The target, an archaeal SWIM-type domain-containing protein: MTTEEFKRNKRKVFKRIKSEEELDESLEKSIIEAYGSRGKRAIEVVKSGRVRRDKKRWFVQGREKEYEIVESHCSCYDYVLNIATGKADVDMCYHALAKNIQELLDMQ

The starting binder, a nanobody (VHH): QLQLVESGGGLVQAGGSLRLSCTASGSLFGEGWFRQGPGKEREFVAYIFLRVGITYYADSVKGRFTISRDNAKNTLYLQMNSLKSEDTAVYYCAAVSRENPDPMVWGKGTRVTVSS

Folding the sequences together gives this model.
């Protein structure tokens, strides 16, 4: 997927999340199309209730520890190794993606 | 606005050691080190997420480099031991500001040259 294709797909996905109150099958497929396996894992995190908010702070429960998410920043290996360096074609690890999805759903 | 000032770079023989410093002028969520070798893309070296103290290292530096902080001085360190010629690079401090967390803030870099 090219950078421009990703940006276009991301905009469509997040616009739909803003306008819809829940993740239906079609929206989930669009998330996976844009983010691949990170999209699939992020959906699993959201559905299993592993995103929590404590006032202005956001946290995502990983397998062994909880990660704090600030916009797209996460302290996980995937963020630091692949996202921050630009090696990945996407702009978020699955923890940060899950938080950003949940945040928009909560605004409804 | 967050400012990052690196120091401690220089010329060192293979097998030697250096300690890099990065002093921040603001509050941070996390910070770390990246490097860019001659003709290469910038690559991750080490990172610390301040609230929980989680640290990460690139495989190429594990066991040789140690990231740490002096929170009272708001200063990040990178202790580099057993240096190799492939560690030659400009080393950049990078941080996530608490006030303005996106984008990540980068220092100007400090040059490390490892001679054989």
């Amino acid at each position: 997927m090219t950078t421009e294709e990703f940006k276009r797909n991301k905009r469509k996905v997040f616009k739909r999340i803003k306008s819809e109150e829940e993740l239906d099958e079609s929206l989930e497929k669009s998330i996976i199309e844009a983010y691949g396996s990170r999209g699939k894992r992020a959906i699993e995190v959201v559905k299993s209730g592993r995103v929590r908010r404590d006032k202005k702070r956001w946290f995502v429960q990983g397998r062994e520890k909880e990660y704090e998410i600030v916009e797209s920043h996460c302290s996980c290996y995937d963020y630091v190794l692949n996202i921050a360096t630009g090696k990945a074609d996407v702009d978020m690890c699955y923890h940060a993606l899950a938080k950003n999805i949940q945040e928009l759903l909560d605004m409804q | 606005q967050l400012q990052l000032v690196e120091s401690g770079g220089g010329l060192v023989q293979a097998g030697g050691s250096l300690r890099l410093s990065c002093t921040a002028s603001g509050s941070l969520f996390g910070e770390g080190w990246f490097r860019q070798g001659p003709g290469k893309e910038r690559e991750f070296v080490a990172y610390i997420f301040l609230r929980v103290g989680i640290t990460y290292y690139a495989d190429s530096v594990k066991g040789r480099f140690t990231i740490s902080r002096d929170n009272a001085k708001n200063t990040l360190y990178l202790q580099m031991n057993s240096l190799k010629s492939e560690d030659t690079a400009v080393y950049y401090c990078a941080a996530v500001s608490r006030e303005n967390p996106d984008p990540m803030v980068w220092g100007k870099g400090t040059r490390v040259t490892v001679s054989s």

The site ran from a charged patch of the target (Arg57, Lys65, Glu68), through a loop spanning Val70 to Cys76, to a largely hydrophobic helix (Tyr77, Tyr79, Val80, Leu81) followed by Ala84 and Thr85. Residues are numbered sequentially along each chain, not by an antibody scheme.

All structures and binding effects here were computed, not measured. Each variant made one or two swaps in the reference, the best binder up to that point.

## Positions 29 and 96

Glutamate went in place of Phe29, which had packed on target Val70, and threonine in place of Val96, which had touched target His73. Predicted binding was weaker, and no reliable pose emerged. Making two hydrophobic contacts polar was the likely cost, though the swaps could not be judged separately.

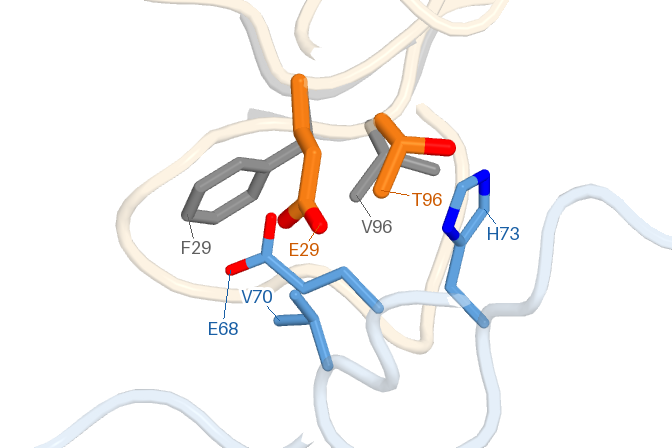
Glutamate in place of Phe29 and threonine in place of Val96, laid onto the reference pose, with old side chains gray, new ones orange and target Glu68, Val70 and His73 blue. Only one of the repeated predictions is pictured each time, with dashes for its possible hydrogen bonds; the description keeps to bonds found in a majority of the models.

## Serine at 102

Serine in place of Asp102 removed a negative charge that had sat near target Glu71. The modelled interface was about as good as before, and the reference stayed. Serine hydrogen-bonded to the backbone of target Ile83, but that bond and the relief of repulsion apparently brought no net gain.

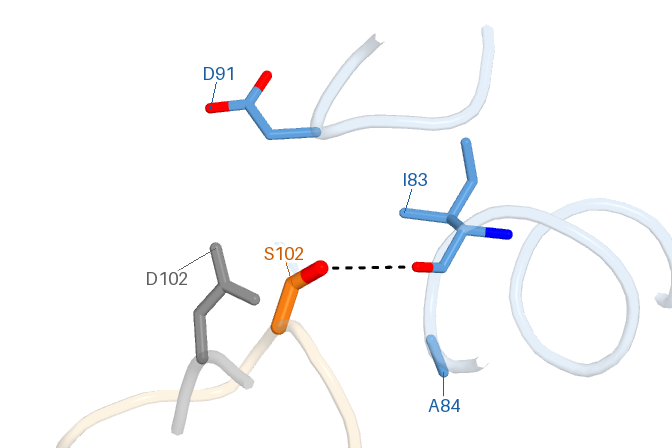
Serine in place of Asp102, with target Ile83, Ala84 and Asp91.

## Histidine at 47, arginine at 49

This variant had histidine in place of Tyr47, which had rested on target Val80, and arginine in place of Phe49, which had covered target His73 and Ser75. It was less likely to bind, by the model, and its placement was uncertain. One or both original rings probably supplied packing that more polar side chains could not.

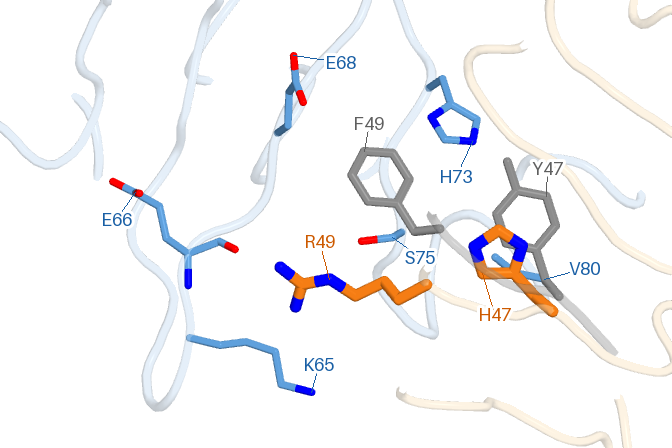
Histidine in place of Tyr47 and arginine in place of Phe49, laid onto the reference pose beside target His73, Ser75 and Val80.

## Asparagine at 56

Binder Tyr56 had hydrogen-bonded to the backbone of target Ser75 and lain along Ser75, Cys76 and Tyr77. With asparagine in its place, the modelled interface deteriorated. No dependable pose was found, but asparagine may have been too short to span that stretch.

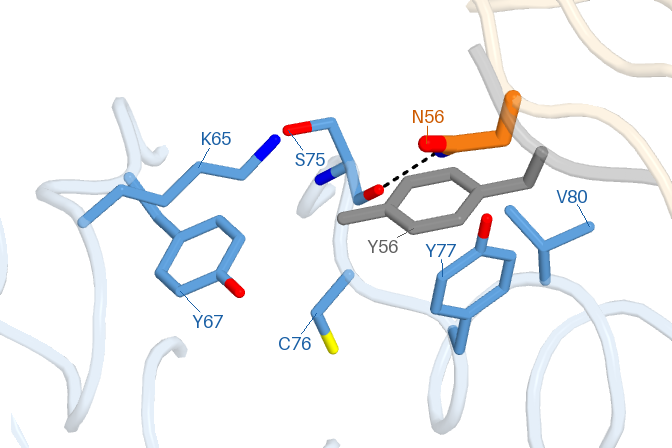
Asparagine in place of Tyr56, with target Ser75, Cys76 and Tyr77.

## Proline at 102

Proline went in place of Asp102, the acidic neighbour of target Glu71. Predicted binding was stronger, and this variant became the reference. Proline packed against target Tyr79, Ile83 and Ala84, while binder Arg98 gained a salt bridge to target Glu71. Since serine had also removed the charge without benefit, proline's nonpolar ring or its stiffening of the loop probably made the difference.

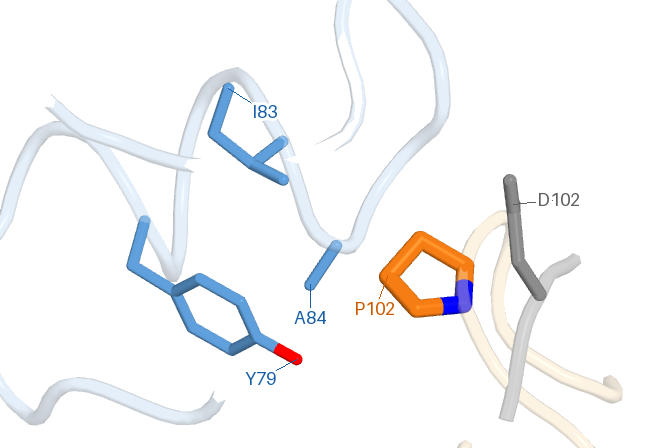
Proline in place of Asp102, with target Tyr79, Ile83 and Ala84.

## Phenylalanine at 96

Phenylalanine was tried in place of Val96, which had contacted target His73 in the starting design. The variant was far less likely to bind, by the model, and could not be placed with confidence. The ring may have been too bulky for a space that suited valine.

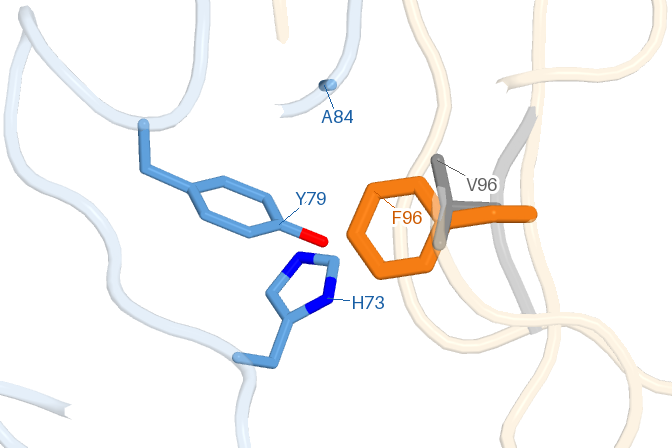
Phenylalanine in place of Val96, laid onto the reference pose beside target His73, Tyr79 and Ala84.

## Asparagine at 104

Asparagine went in place of Met104, which had packed on target Ala84 and shared a backbone-to-backbone hydrogen bond with it. Predicted binding was much weaker, with no trustworthy pose. A short polar side chain probably could not reproduce methionine's hydrophobic contact.

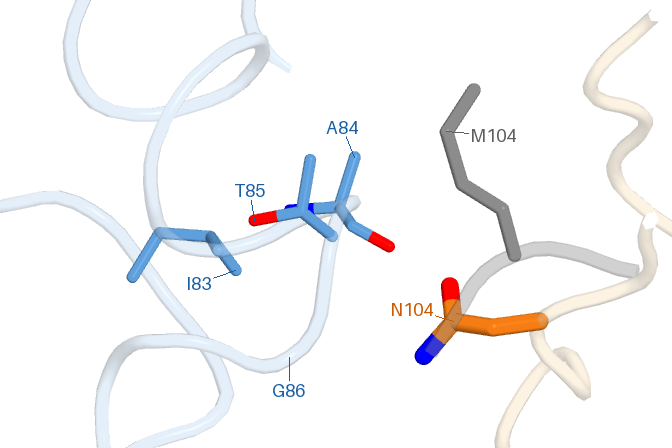
Asparagine in place of Met104, laid onto the reference pose beside target Ala84 and Thr85.

## Arginine at 56

The next swap put arginine in place of Tyr56, then touching target Ser75 and Tyr77 and bonded to the Ser75 backbone. The modelled interface deteriorated. Arginine kept those contacts but sat near the like charge of target Lys65, and binder Phe29 lost its packing on target Val70, Glu71 and His73. Together with the asparagine result, this suggested a preference for a neutral aromatic residue.

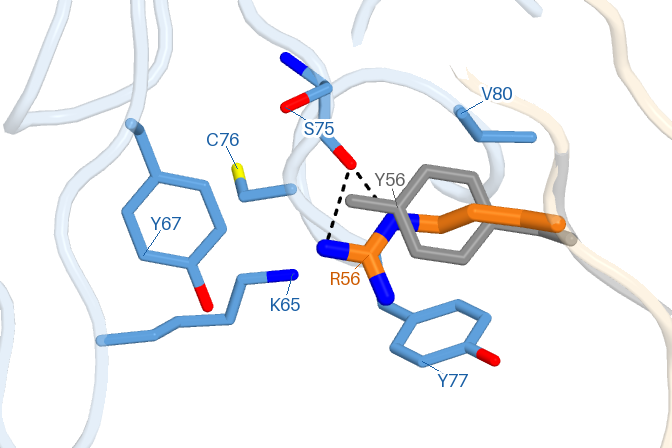
Arginine in place of Tyr56, with target Lys65, Ser75 and Tyr77.

## Aspartate at 52

Binder Val52 had leaned on target Glu68. With aspartate in its place, the modelled interface improved, and the swap joined Pro102 in the reference. Aspartate hydrogen-bonded to target Ser75, a plausible source of the gain. Packing also shifted: binder Phe29 and Phe49 reached target Tyr79, while binder Tyr47 and Phe49 lost contacts with target His73.

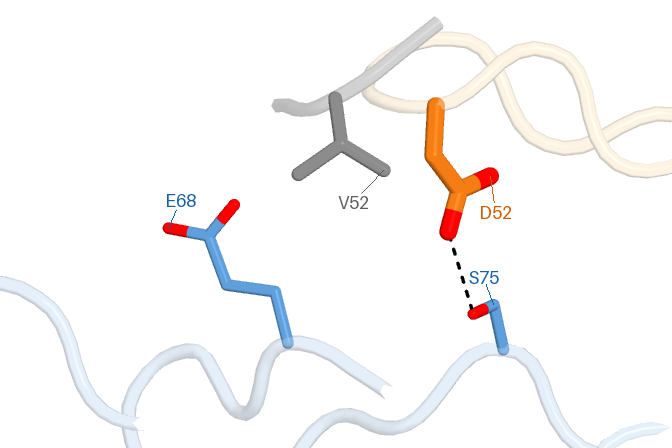
Aspartate in place of Val52, with target Glu68 and Ser75.

## Leucine at 104

Leucine went in place of Met104, which had covered target Ala84 and Thr85 and held its backbone bond to Ala84. By the model, this variant was much less likely to bind. Leucine touched both residues, but the backbone bond disappeared, and binder Phe29 and Phe49 left target Tyr79. Hydrophobicity alone seemed insufficient; methionine's flexible, unbranched chain may have let the two backbones meet.

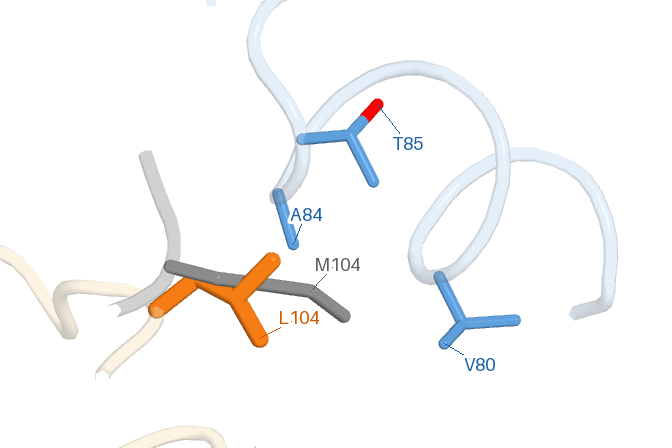
Leucine in place of Met104, with target Val80, Ala84 and Thr85.

## Isoleucine at 29

Isoleucine was put in place of Phe29, whose ring had spanned target Val70, His73, Cys74 and Tyr79. Predicted binding weakened. Isoleucine retained only Val70 and His73, so the smaller, branched side chain probably lacked the ring's reach.

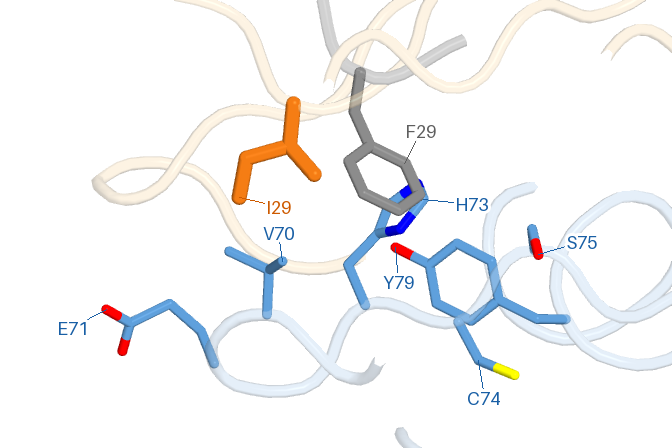
Isoleucine in place of Phe29, with target Val70, His73, Cys74 and Tyr79.

## Arginine at 47, leucine at 49

Arginine in place of Tyr47 came with leucine in place of Phe49. Both rings had touched target Val80, and Phe49 had also met target Ser75 and Tyr79. The modelled interface deteriorated sharply, leaving no reliable pose. Lost aromatic packing was again the likely cause, though neither swap was tested alone.

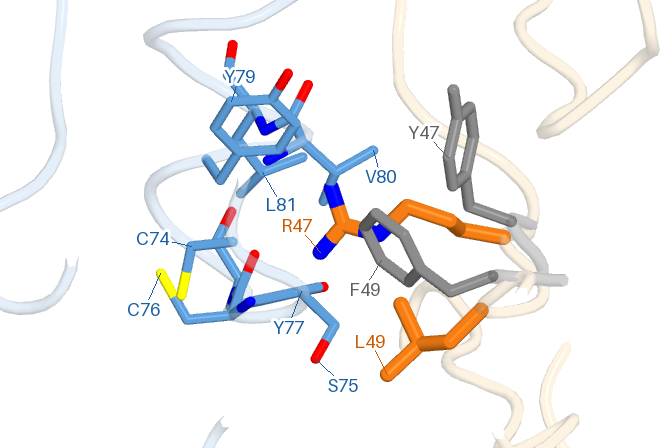
Arginine in place of Tyr47 and leucine in place of Phe49, laid onto the reference pose beside target Ser75, Tyr79 and Val80.

## Lysine at 51

Lysine went in place of Arg51, which had formed a salt bridge with target Glu68, packed on Glu68 and Val70, and sat near target Arg57. The variant was less likely to bind, by the model. Lysine kept the bridge but lost Val70, and binder Asp52 no longer bonded to target Ser75. Arginine's longer, flat-tipped shape thus seemed to matter beyond its charge.

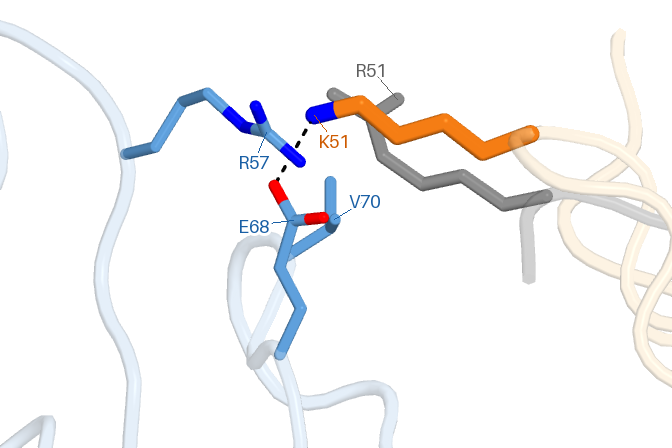
Lysine in place of Arg51, with target Arg57, Glu68 and Val70.

## Positions 100 and 103

This variant carried serine in place of Asn100, which had grazed target His73, and arginine in place of Pro103, which had brushed target Ala84, Thr85 and Gly86. Predicted binding was stronger, and both swaps entered the reference. Ser100 hydrogen-bonded to target Glu71, whereas Arg103 found no lasting partner. Binder Phe49 and Pro102 gained packing on target His73, and binder Val96 took over target Tyr79 from binder Phe29 and Phe49. The new bond or a reshaped loop could have helped, but neither swap could be credited alone.

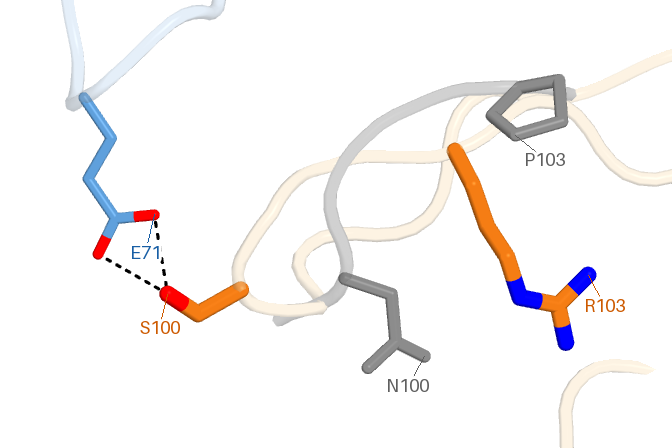
Serine in place of Asn100 and arginine in place of Pro103, with target Glu71.

## Leucine at 52

Leucine was tried in place of Asp52, the hydrogen-bond partner of target Ser75. The modelled interface deteriorated. Leucine only skimmed target Arg57, Glu68 and Ser75, and binder Tyr56 lost a bond to the backbone of target Tyr77. Like the original valine, leucine had no side-chain group to accept a hydrogen bond, which probably explained aspartate's advantage over both.

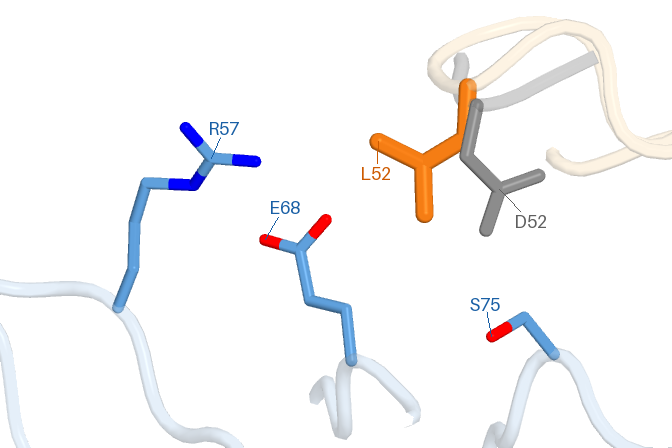
Leucine in place of Asp52, with target Arg57, Glu68 and Ser75.

## Positions 28 and 100

Valine went in place of Leu28, which had made no consistent target contact, and tyrosine in place of Ser100, which had bonded to target Glu71. Weaker predicted binding followed. Neither new residue engaged the target steadily, and binder Pro102 came off target His73. Losing the serine bond was a plausible cause, though an indirect effect of Val28 remained possible.

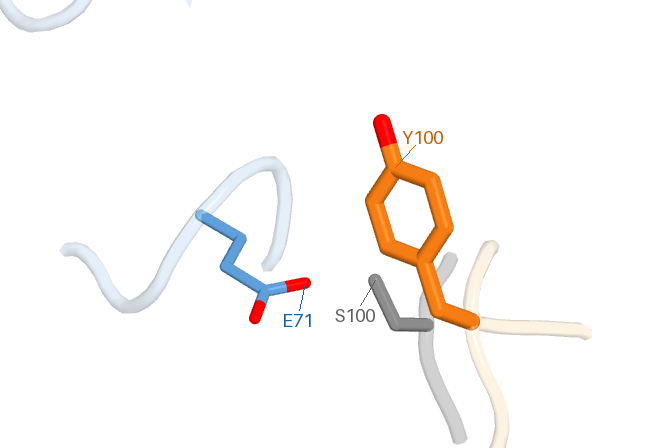
Tyrosine in place of Ser100, with target Glu71.

## Tyrosine at 49

Tyrosine in place of Phe49 added a hydroxyl to a ring that had lain on target His73 and Ser75. By the model, binding became less likely. Tyrosine kept His73 and hydrogen-bonded to target Glu68, but left Ser75, which also lost its bond to binder Asp52. The hydroxyl may have drawn the ring aside, costing more than the new bond returned.

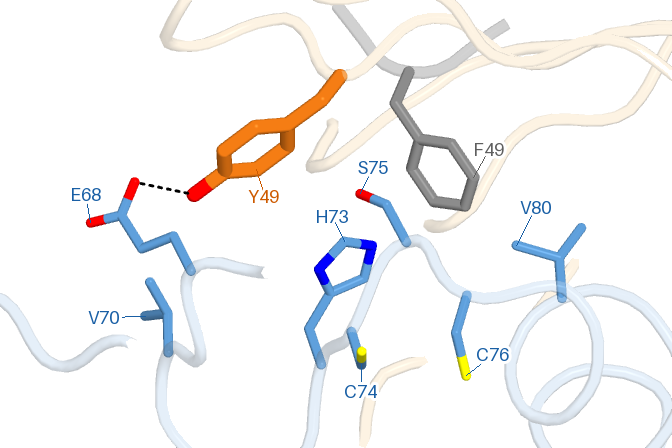
Tyrosine in place of Phe49, with target Glu68, His73 and Ser75.

## The final design

The best design had aspartate in place of Val52, serine in place of Asn100, proline in place of Asp102 and arginine in place of Pro103. Its predicted binding was far stronger than the starting binder's, and its interface was modelled with confidence.

Its sequence: QLQLVESGGGLVQAGGSLRLSCTASGSLFGEGWFRQGPGKEREFVAYIFLRDGITYYADSVKGRFTISRDNAKNTLYLQMNSLKSEDTAVYYCAAVSRESPPRMVWGKGTRVTVSS

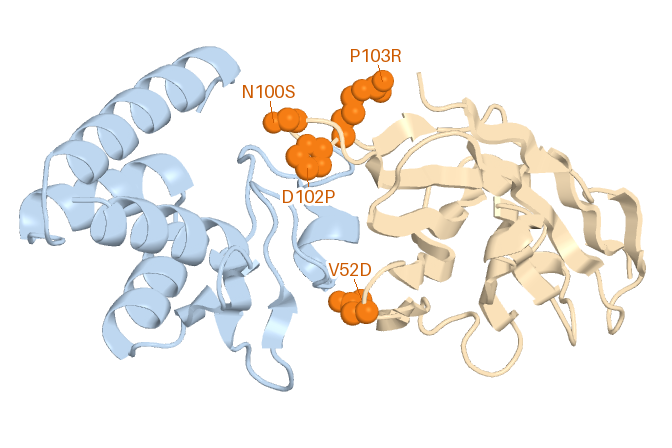
The final complex, with the target pale blue, the binder pale orange and the changed side chains as orange spheres.

## What the predictions favored

The predictions favored an aromatic binder face: Phe29 on target Val70 and His73, Tyr47 on target Val80, Phe49 on target His73 and Ser75, and Tyr56 along the target backbone from Ser75 to Tyr77. Beside it, they preferred a compact hydrophobic Val96 against target Tyr79, a flexible Met104 over target Ala84 and Thr85, and proline at 102.

The favored polar contacts joined binder Arg51 to target Glu68, binder Asp52 to target Ser75, and binder Ser100 (introduced together with Arg103) to target Glu71.

By the model, the swaps to avoid were those that traded the aromatic residues for charged or smaller ones, enlarged Val96 or replaced Met104. Even conservative choices, such as lysine at 51, tyrosine at 49 and especially leucine at 104, weakened predicted binding, so shape appeared to matter alongside chemical class.